Designing a minibinder against thioredoxin

The target is thioredoxin from Oopsacas minuta.

Target sequence: MPSSTFEISSMEELDLLLTSTNSPLVMYFYADWCTPCELMSPSIEEFTEDFDDMKFVKVNVELRKDIKSRYGIEIVPACVILNQGEELYTFYGARKDALQDVLSQIQLNYCYE

Starting binder sequence: RRLILIPFDEDGSNSWVEIDVDGKRIIVRVRDKNGVERTYDLTGKVDADELAKRLAKLTIDEAIRIVEELA

This is the structural model for those sequences.
Amino acid sequence: MPSSTFEISSMEELDLLLTSTNSPLVMYFYADWCTPCELMSPSIEEFTEDFDDMKFVKVNVELRKDIKSRYGIEIVPACVILNQGEELYTFYGARKDALQDVLSQIQLNYCYE
Amino acid sequence: RRLILIPFDEDGSNSWVEIDVDGKRIIVRVRDKNGVERTYDLTGKVDADELAKRLAKLTIDEAIRIVEELA
């Protein structure tokens, strides 16, 4: 089944995204062994489609320990939300409604003029 | 300025801790299980990321106790 959310596969790919992205970037950190991540992943797919004025990417922390370490992520699921390279928000946990509220606020503040 | 939000999924009470980092200032806001919000200035007393990692592993009551002890 195709996923609508892009998987980051290298630090170089992340760096290119960071320099080429003018909209908010939502980085979703997960692991295959993480049961709350399994519950949250469908929500991330929905948000990727619903918040199409932002970019969503996902990072497997077991495959990308370098990216995990760069952002200091020790607990999954987690989201780091950036705008033009600056970290705006860090969100921990598998609470869909709370994350949606954060995303809606960012959309209002950074995606519309 | 950077915000760290830690929602606590305990019986649907909509409790949370928010760590607001603005330069060197660290302001922590909490919402307990009863909906009571409190604000604490922890500037110069904590590293925001270390605090967030510690609190995210706890219950809301334990997290608030730690924030209160640090303030």

All structures and changes in binding described here are computed predictions, and none was checked by measurement.

1. The starting binder is the first template, the design on which edits are made. P7F replaces a proline in its first strand that rests against target F91, R95 and A98. The edit is predicted to improve binding, and this variant becomes the template. F7 keeps those contacts and adds a backbone hydrogen bond to target Y92, probably because phenylalanine has the backbone NH that proline lacks. Elsewhere, binder I6 now meets target Y92, binder N14 hydrogen-bonds to target R95, and binder K57 reaches target E74.

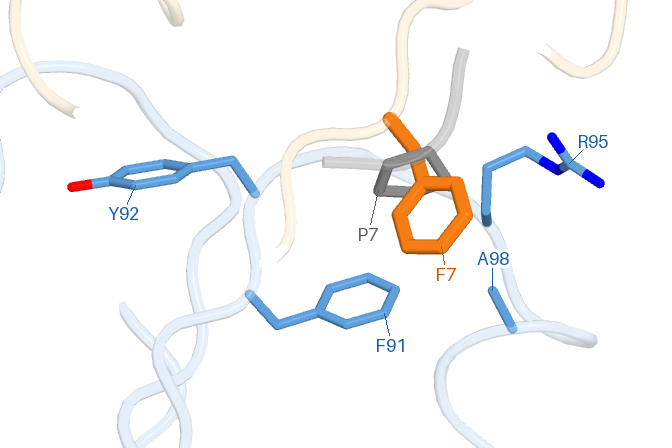
P7F, with the old side chain in gray, the new one in orange, and target F91, Y92, R95 and A98 in blue. Dashes in these pictures mark polar contacts in a single prediction; the description keeps to bonds found in a majority of the models.

2. I6V shortens the neighboring strand residue, which lies against target Y92. Predicted binding is greatly reduced, so I6 stays. The variant cannot be placed reliably on the target; perhaps valine is too short to cover the tyrosine ring.

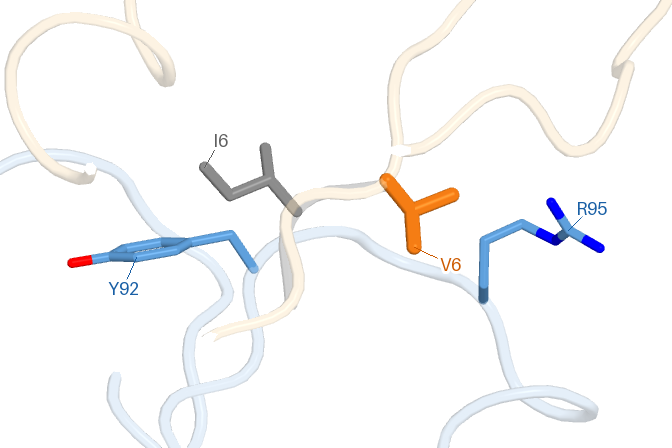
I6V overlaid on the template's pose, with target Y92 and R95.

3. F7K puts lysine in place of the ring that contacts target F91, R95 and A98. The variant is a far poorer predicted binder and is dropped. No dependable complex emerges, but a positive charge would plausibly suit neither the nonpolar patch nor the nearby target R95.

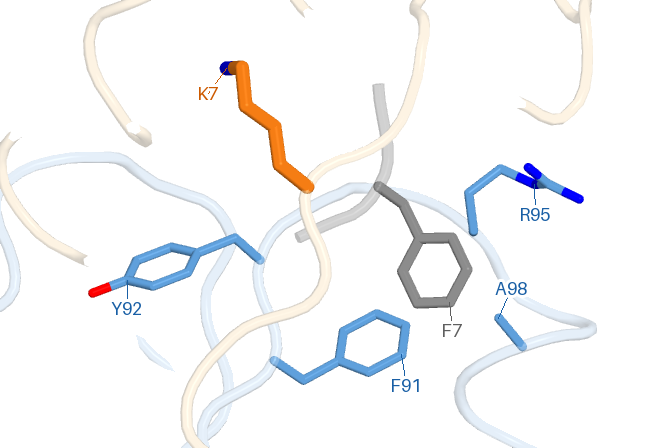
F7K overlaid on the template's pose, with target F91, Y92, R95 and A98.

4. I6F exchanges the strand isoleucine touching target Y92 for an aromatic residue. The edit is predicted to be strongly deleterious and is not kept. The binding mode becomes uncertain. Although aromatic rings can stack, this one may be too bulky for the space.

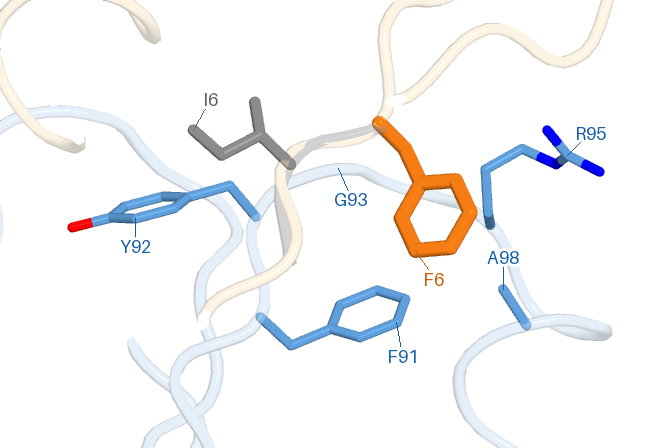
I6F overlaid on the template's pose, with target F91, Y92, G93, R95 and A98.

5. I4L moves the branch point of a first-strand side chain that sits against target T90 and Y92. The variant is predicted to bind much more weakly, and I4 remains. Its new contacts cannot be assigned with confidence. The two residues are the same size, so shape probably matters: isoleucine branches at the beta carbon, which also favors a strand conformation.

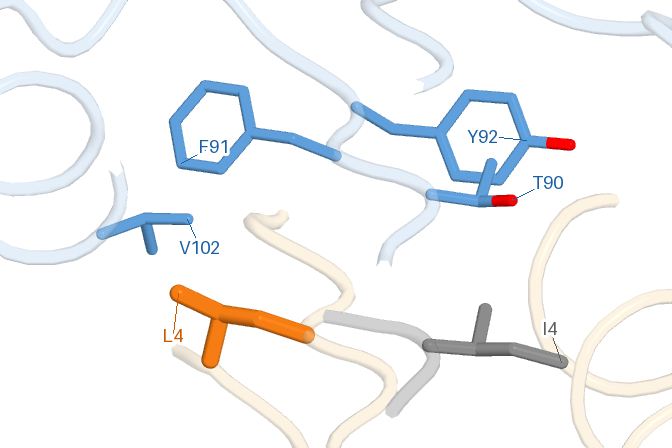
I4L beside target T90, F91, Y92 and V102.

6. I6A cuts the strand side chain contacting target Y92 down to a methyl group. This is predicted to impair binding severely, leaves no reliable pose, and is discarded. Taken with valine and phenylalanine, the result suggests that position 6 depends on isoleucine's particular size and shape.

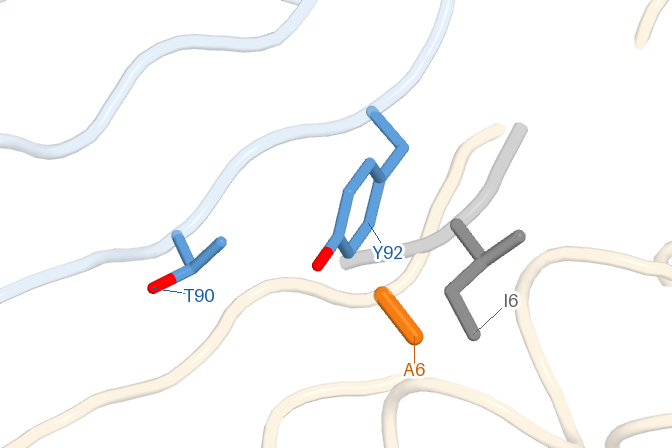
I6A with target T90 and Y92.

7. L3I changes a strand residue whose backbone hydrogen-bonds to target L88 and T90 while its side chain lies on target Y89. Predicted binding is sharply reduced, and the template keeps L3. There is no trustworthy model of this complex, so contacts cannot explain the loss.

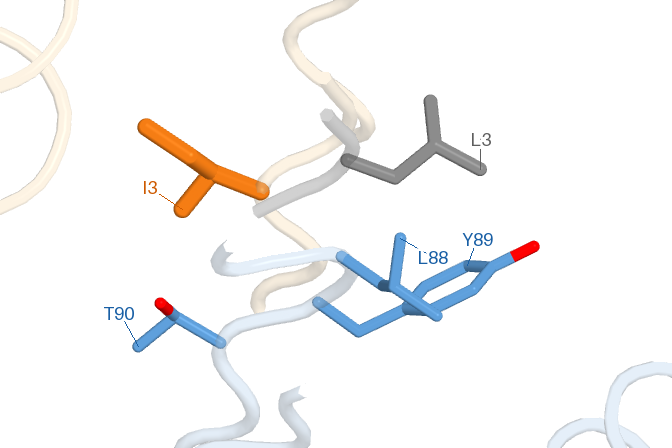
L3I alongside target L88, Y89 and T90.

8. L5E introduces an acid into the strand, where leucine touches target Y89 and F91 and forms backbone hydrogen bonds with target T90 and Y92. The edit is predicted to be neutral, and the template is unchanged. E5 loses the side-chain packing but retains the hydrogen bonds, which suggests that this position contributes mainly through its backbone.

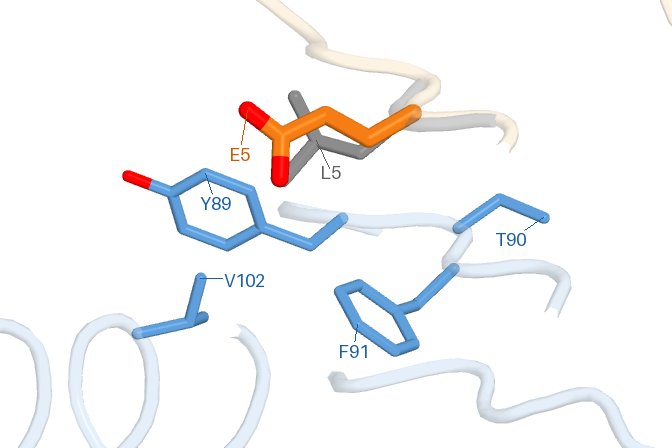
L5E near target Y89, T90, F91 and V102.

9. D9W places tryptophan in a binder loop, where aspartate only grazes target A94 and R95. The variant is a much poorer predicted binder and is set aside. Its placement is unresolved. The large ring may not fit, or the loop may need aspartate for its shape or for its negative charge near target R95.

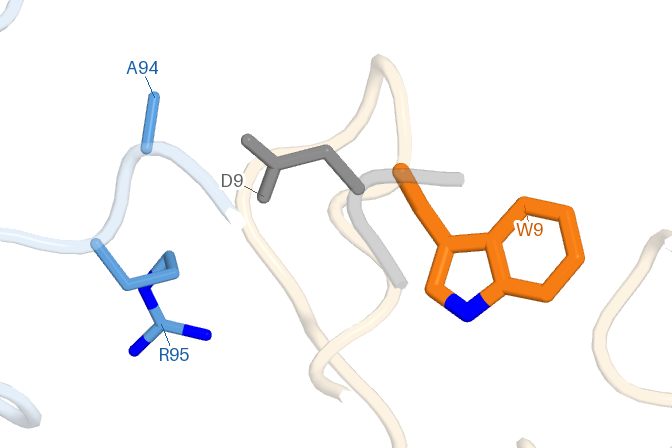
D9W overlaid on the template's pose, with target A94 and R95.

10. K57F alters the binder's first helix, where lysine contacts target E74 and I75 and forms a salt bridge with the glutamate. The edit is predicted to impair binding greatly, so K57 stays. No clear binding mode results. Phenylalanine cannot pair with a carboxylate, making the loss of the salt bridge a likely cause.

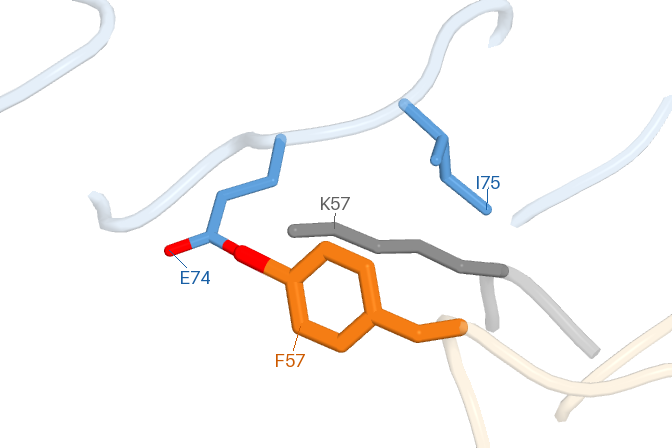
K57F next to target E74 and I75.

11. I4S substitutes a small polar residue for the strand isoleucine covering target T90 and Y92. Predicted binding is greatly reduced, and the edit is dropped. The complex is again uncertain. Since leucine also fares badly here, the site seems to need both nonpolar bulk and a specific shape.

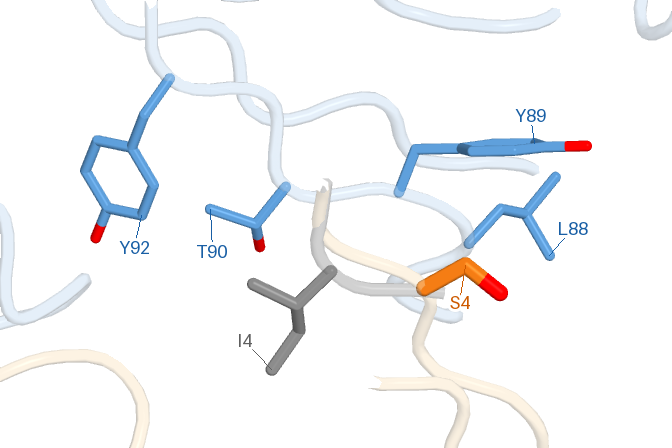
I4S overlaid on the template's pose, with target L88, Y89, T90 and Y92.

12. R2A removes an arginine near the start of the strand that forms a salt bridge with target E87, touches target L88 and hydrogen-bonds to target T90. The variant is predicted to bind more weakly, and R2 is retained. Its pose is unreliable, but alanine cannot supply those polar side-chain interactions, which probably secure this end of the strand.

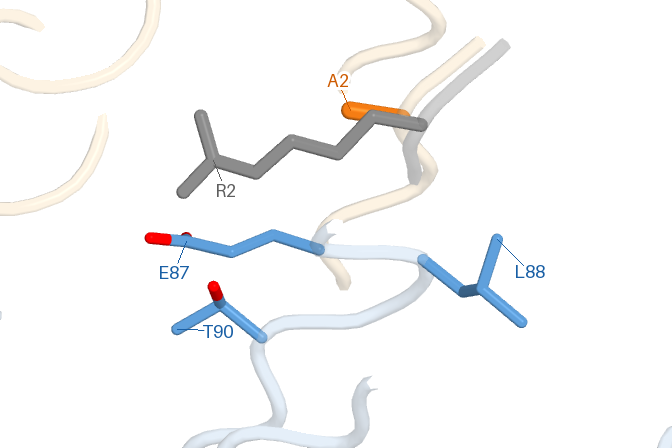
R2A overlaid on the template's pose, with target E87, L88 and T90.

13. L5K gives a positive charge to the strand position where leucine contacts target Y89 and F91. The edit is predicted to be beneficial and enters the template. Like glutamate, lysine gives up that packing while keeping the backbone bonds to target T90 and Y92, so the contacts do not explain the gain. A positive charge may suit this generally acidic target, although the neutral result with glutamate argues against charge alone.

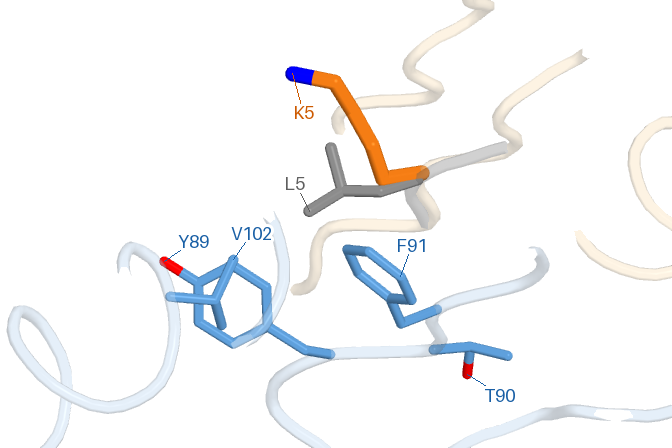
L5K near target Y89, T90, F91 and V102.

14. A56W enlarges a first-helix alanine that makes only slight contact with target I75. The edit is predicted to be highly deleterious and is not adopted. The variant has no well-defined position on the target, possibly because tryptophan is too large for the gap beside the helix.

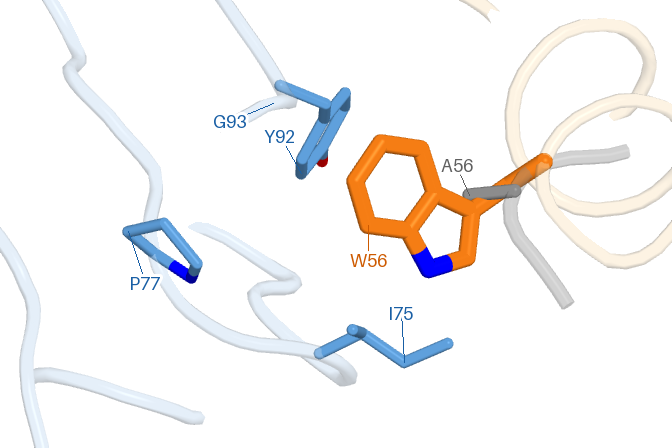
A56W with target I75, P77, Y92 and G93.

15. A56V replaces the same alanine, just within reach of target I75, with valine. The variant is predicted to bind more tightly and becomes the template. V56 nestles against target E74, I75 and Y92. Its added methyl groups appear to fill a small space between the target's loop and strand.

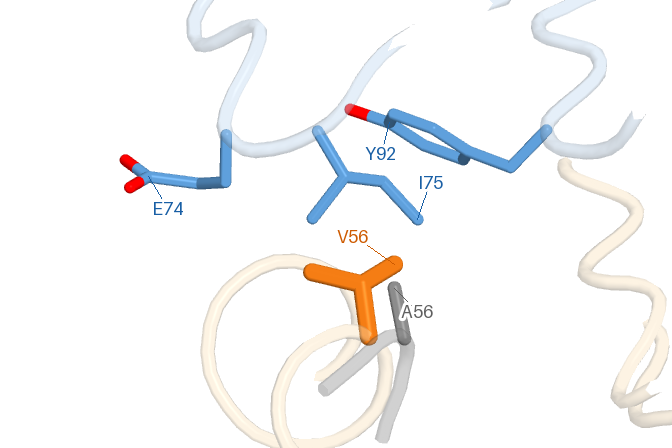
A56V with target E74, I75 and Y92.

16. L3I is now made on the current template, where leucine still lies on target Y89 and pairs through its backbone with target L88 and T90. Predicted binding is improved, and the edit is carried forward. I3 makes the same contacts as leucine, so they offer no explanation, though beta branching might steady the strand. The same edit is predicted to be strongly deleterious in variant 7, which lacks K5 and V56. Its effect thus seems to depend on the surrounding sequence, but neither of those residues can be singled out.

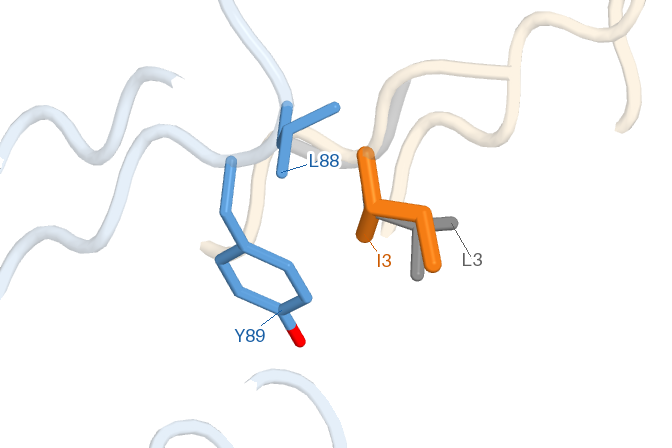
L3I alongside target L88 and Y89.

17. N14Q lengthens a binder loop side chain that hydrogen-bonds to target R95. Predicted binding is essentially unchanged, and the template keeps N14. Q14 leans against the arginine without the hydrogen bond, so one modest interaction may be standing in for another.

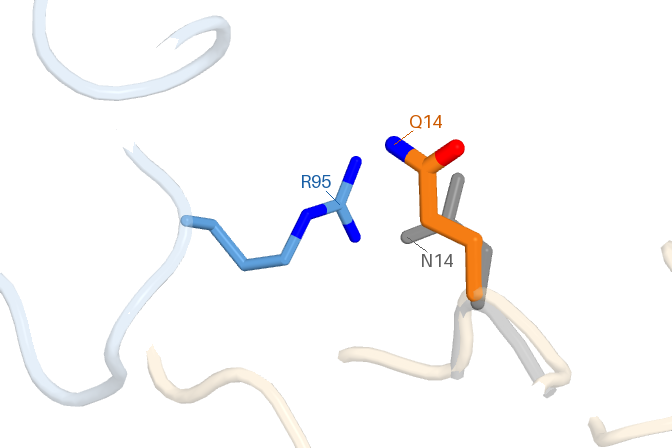
N14Q beside target R95.

18. V56L extends the helix side chain that contacts target E74, I75 and Y92. The variant is a poorer predicted binder, so V56 stays. L56 touches the same residues, but binder K53 loses its contact with target G72, and binder K57 loses its salt bridge with target E74. The longer side chain probably nudges the helix away from its fit against the target loop.

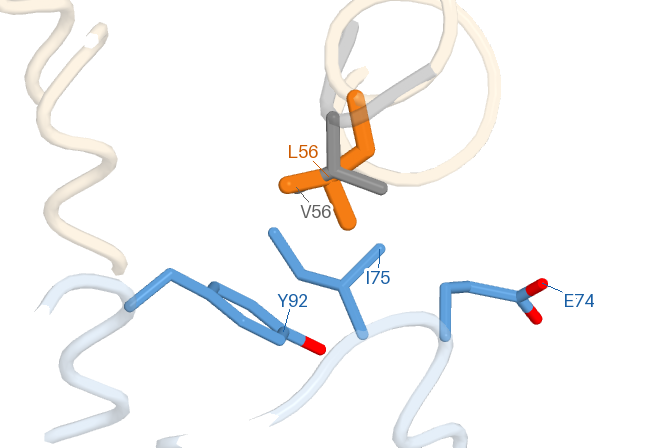
V56L with target E74, I75 and Y92.

The best design is variant 16, which carries L3I, L5K, P7F and A56V. It is a far better predicted binder than the starting design, and its interface is modelled with confidence.

Final binder sequence: RRIIKIFFDEDGSNSWVEIDVDGKRIIVRVRDKNGVERTYDLTGKVDADELAKRLVKLTIDEAIRIVEELA

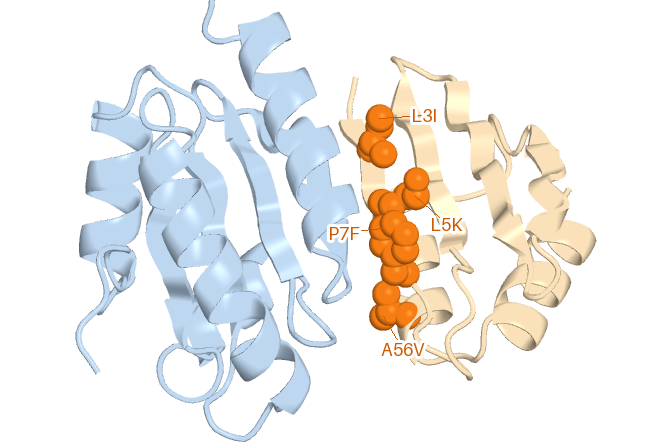
The final complex, with the target in pale blue, the binder in pale orange, and side chains that differ from the start as orange spheres.

Against this target, the predictions favor a binder strand that pairs with the target's strand, using the backbone at binder positions 3, 5 and 7 to hydrogen-bond with target L88, T90 and Y92. Isoleucines at positions 4 and 6 both meet target Y92, and even conservative replacements are predicted to be very costly. Position 7 favors phenylalanine over proline or lysine, offering both a backbone NH and a ring for target F91, R95 and A98. Position 5 tolerates either charge and does best with lysine, which touches target Y89 in the final model. Position 3 favors isoleucine only in the later template.

Around that strand, the predictions favor positive side chains opposite the target's acids: binder R2 at target E87, and binder K57 at target E74. Helix position 56 calls for a small branched hydrophobic residue, with valine preferred to alanine, leucine and tryptophan. Loop position 14 accepts either asparagine or glutamine beside target R95. The edits to avoid are those that remove the salt bridges, reshape binder I4 or I6, put lysine at position 7, or add bulky rings at positions 9 and 56.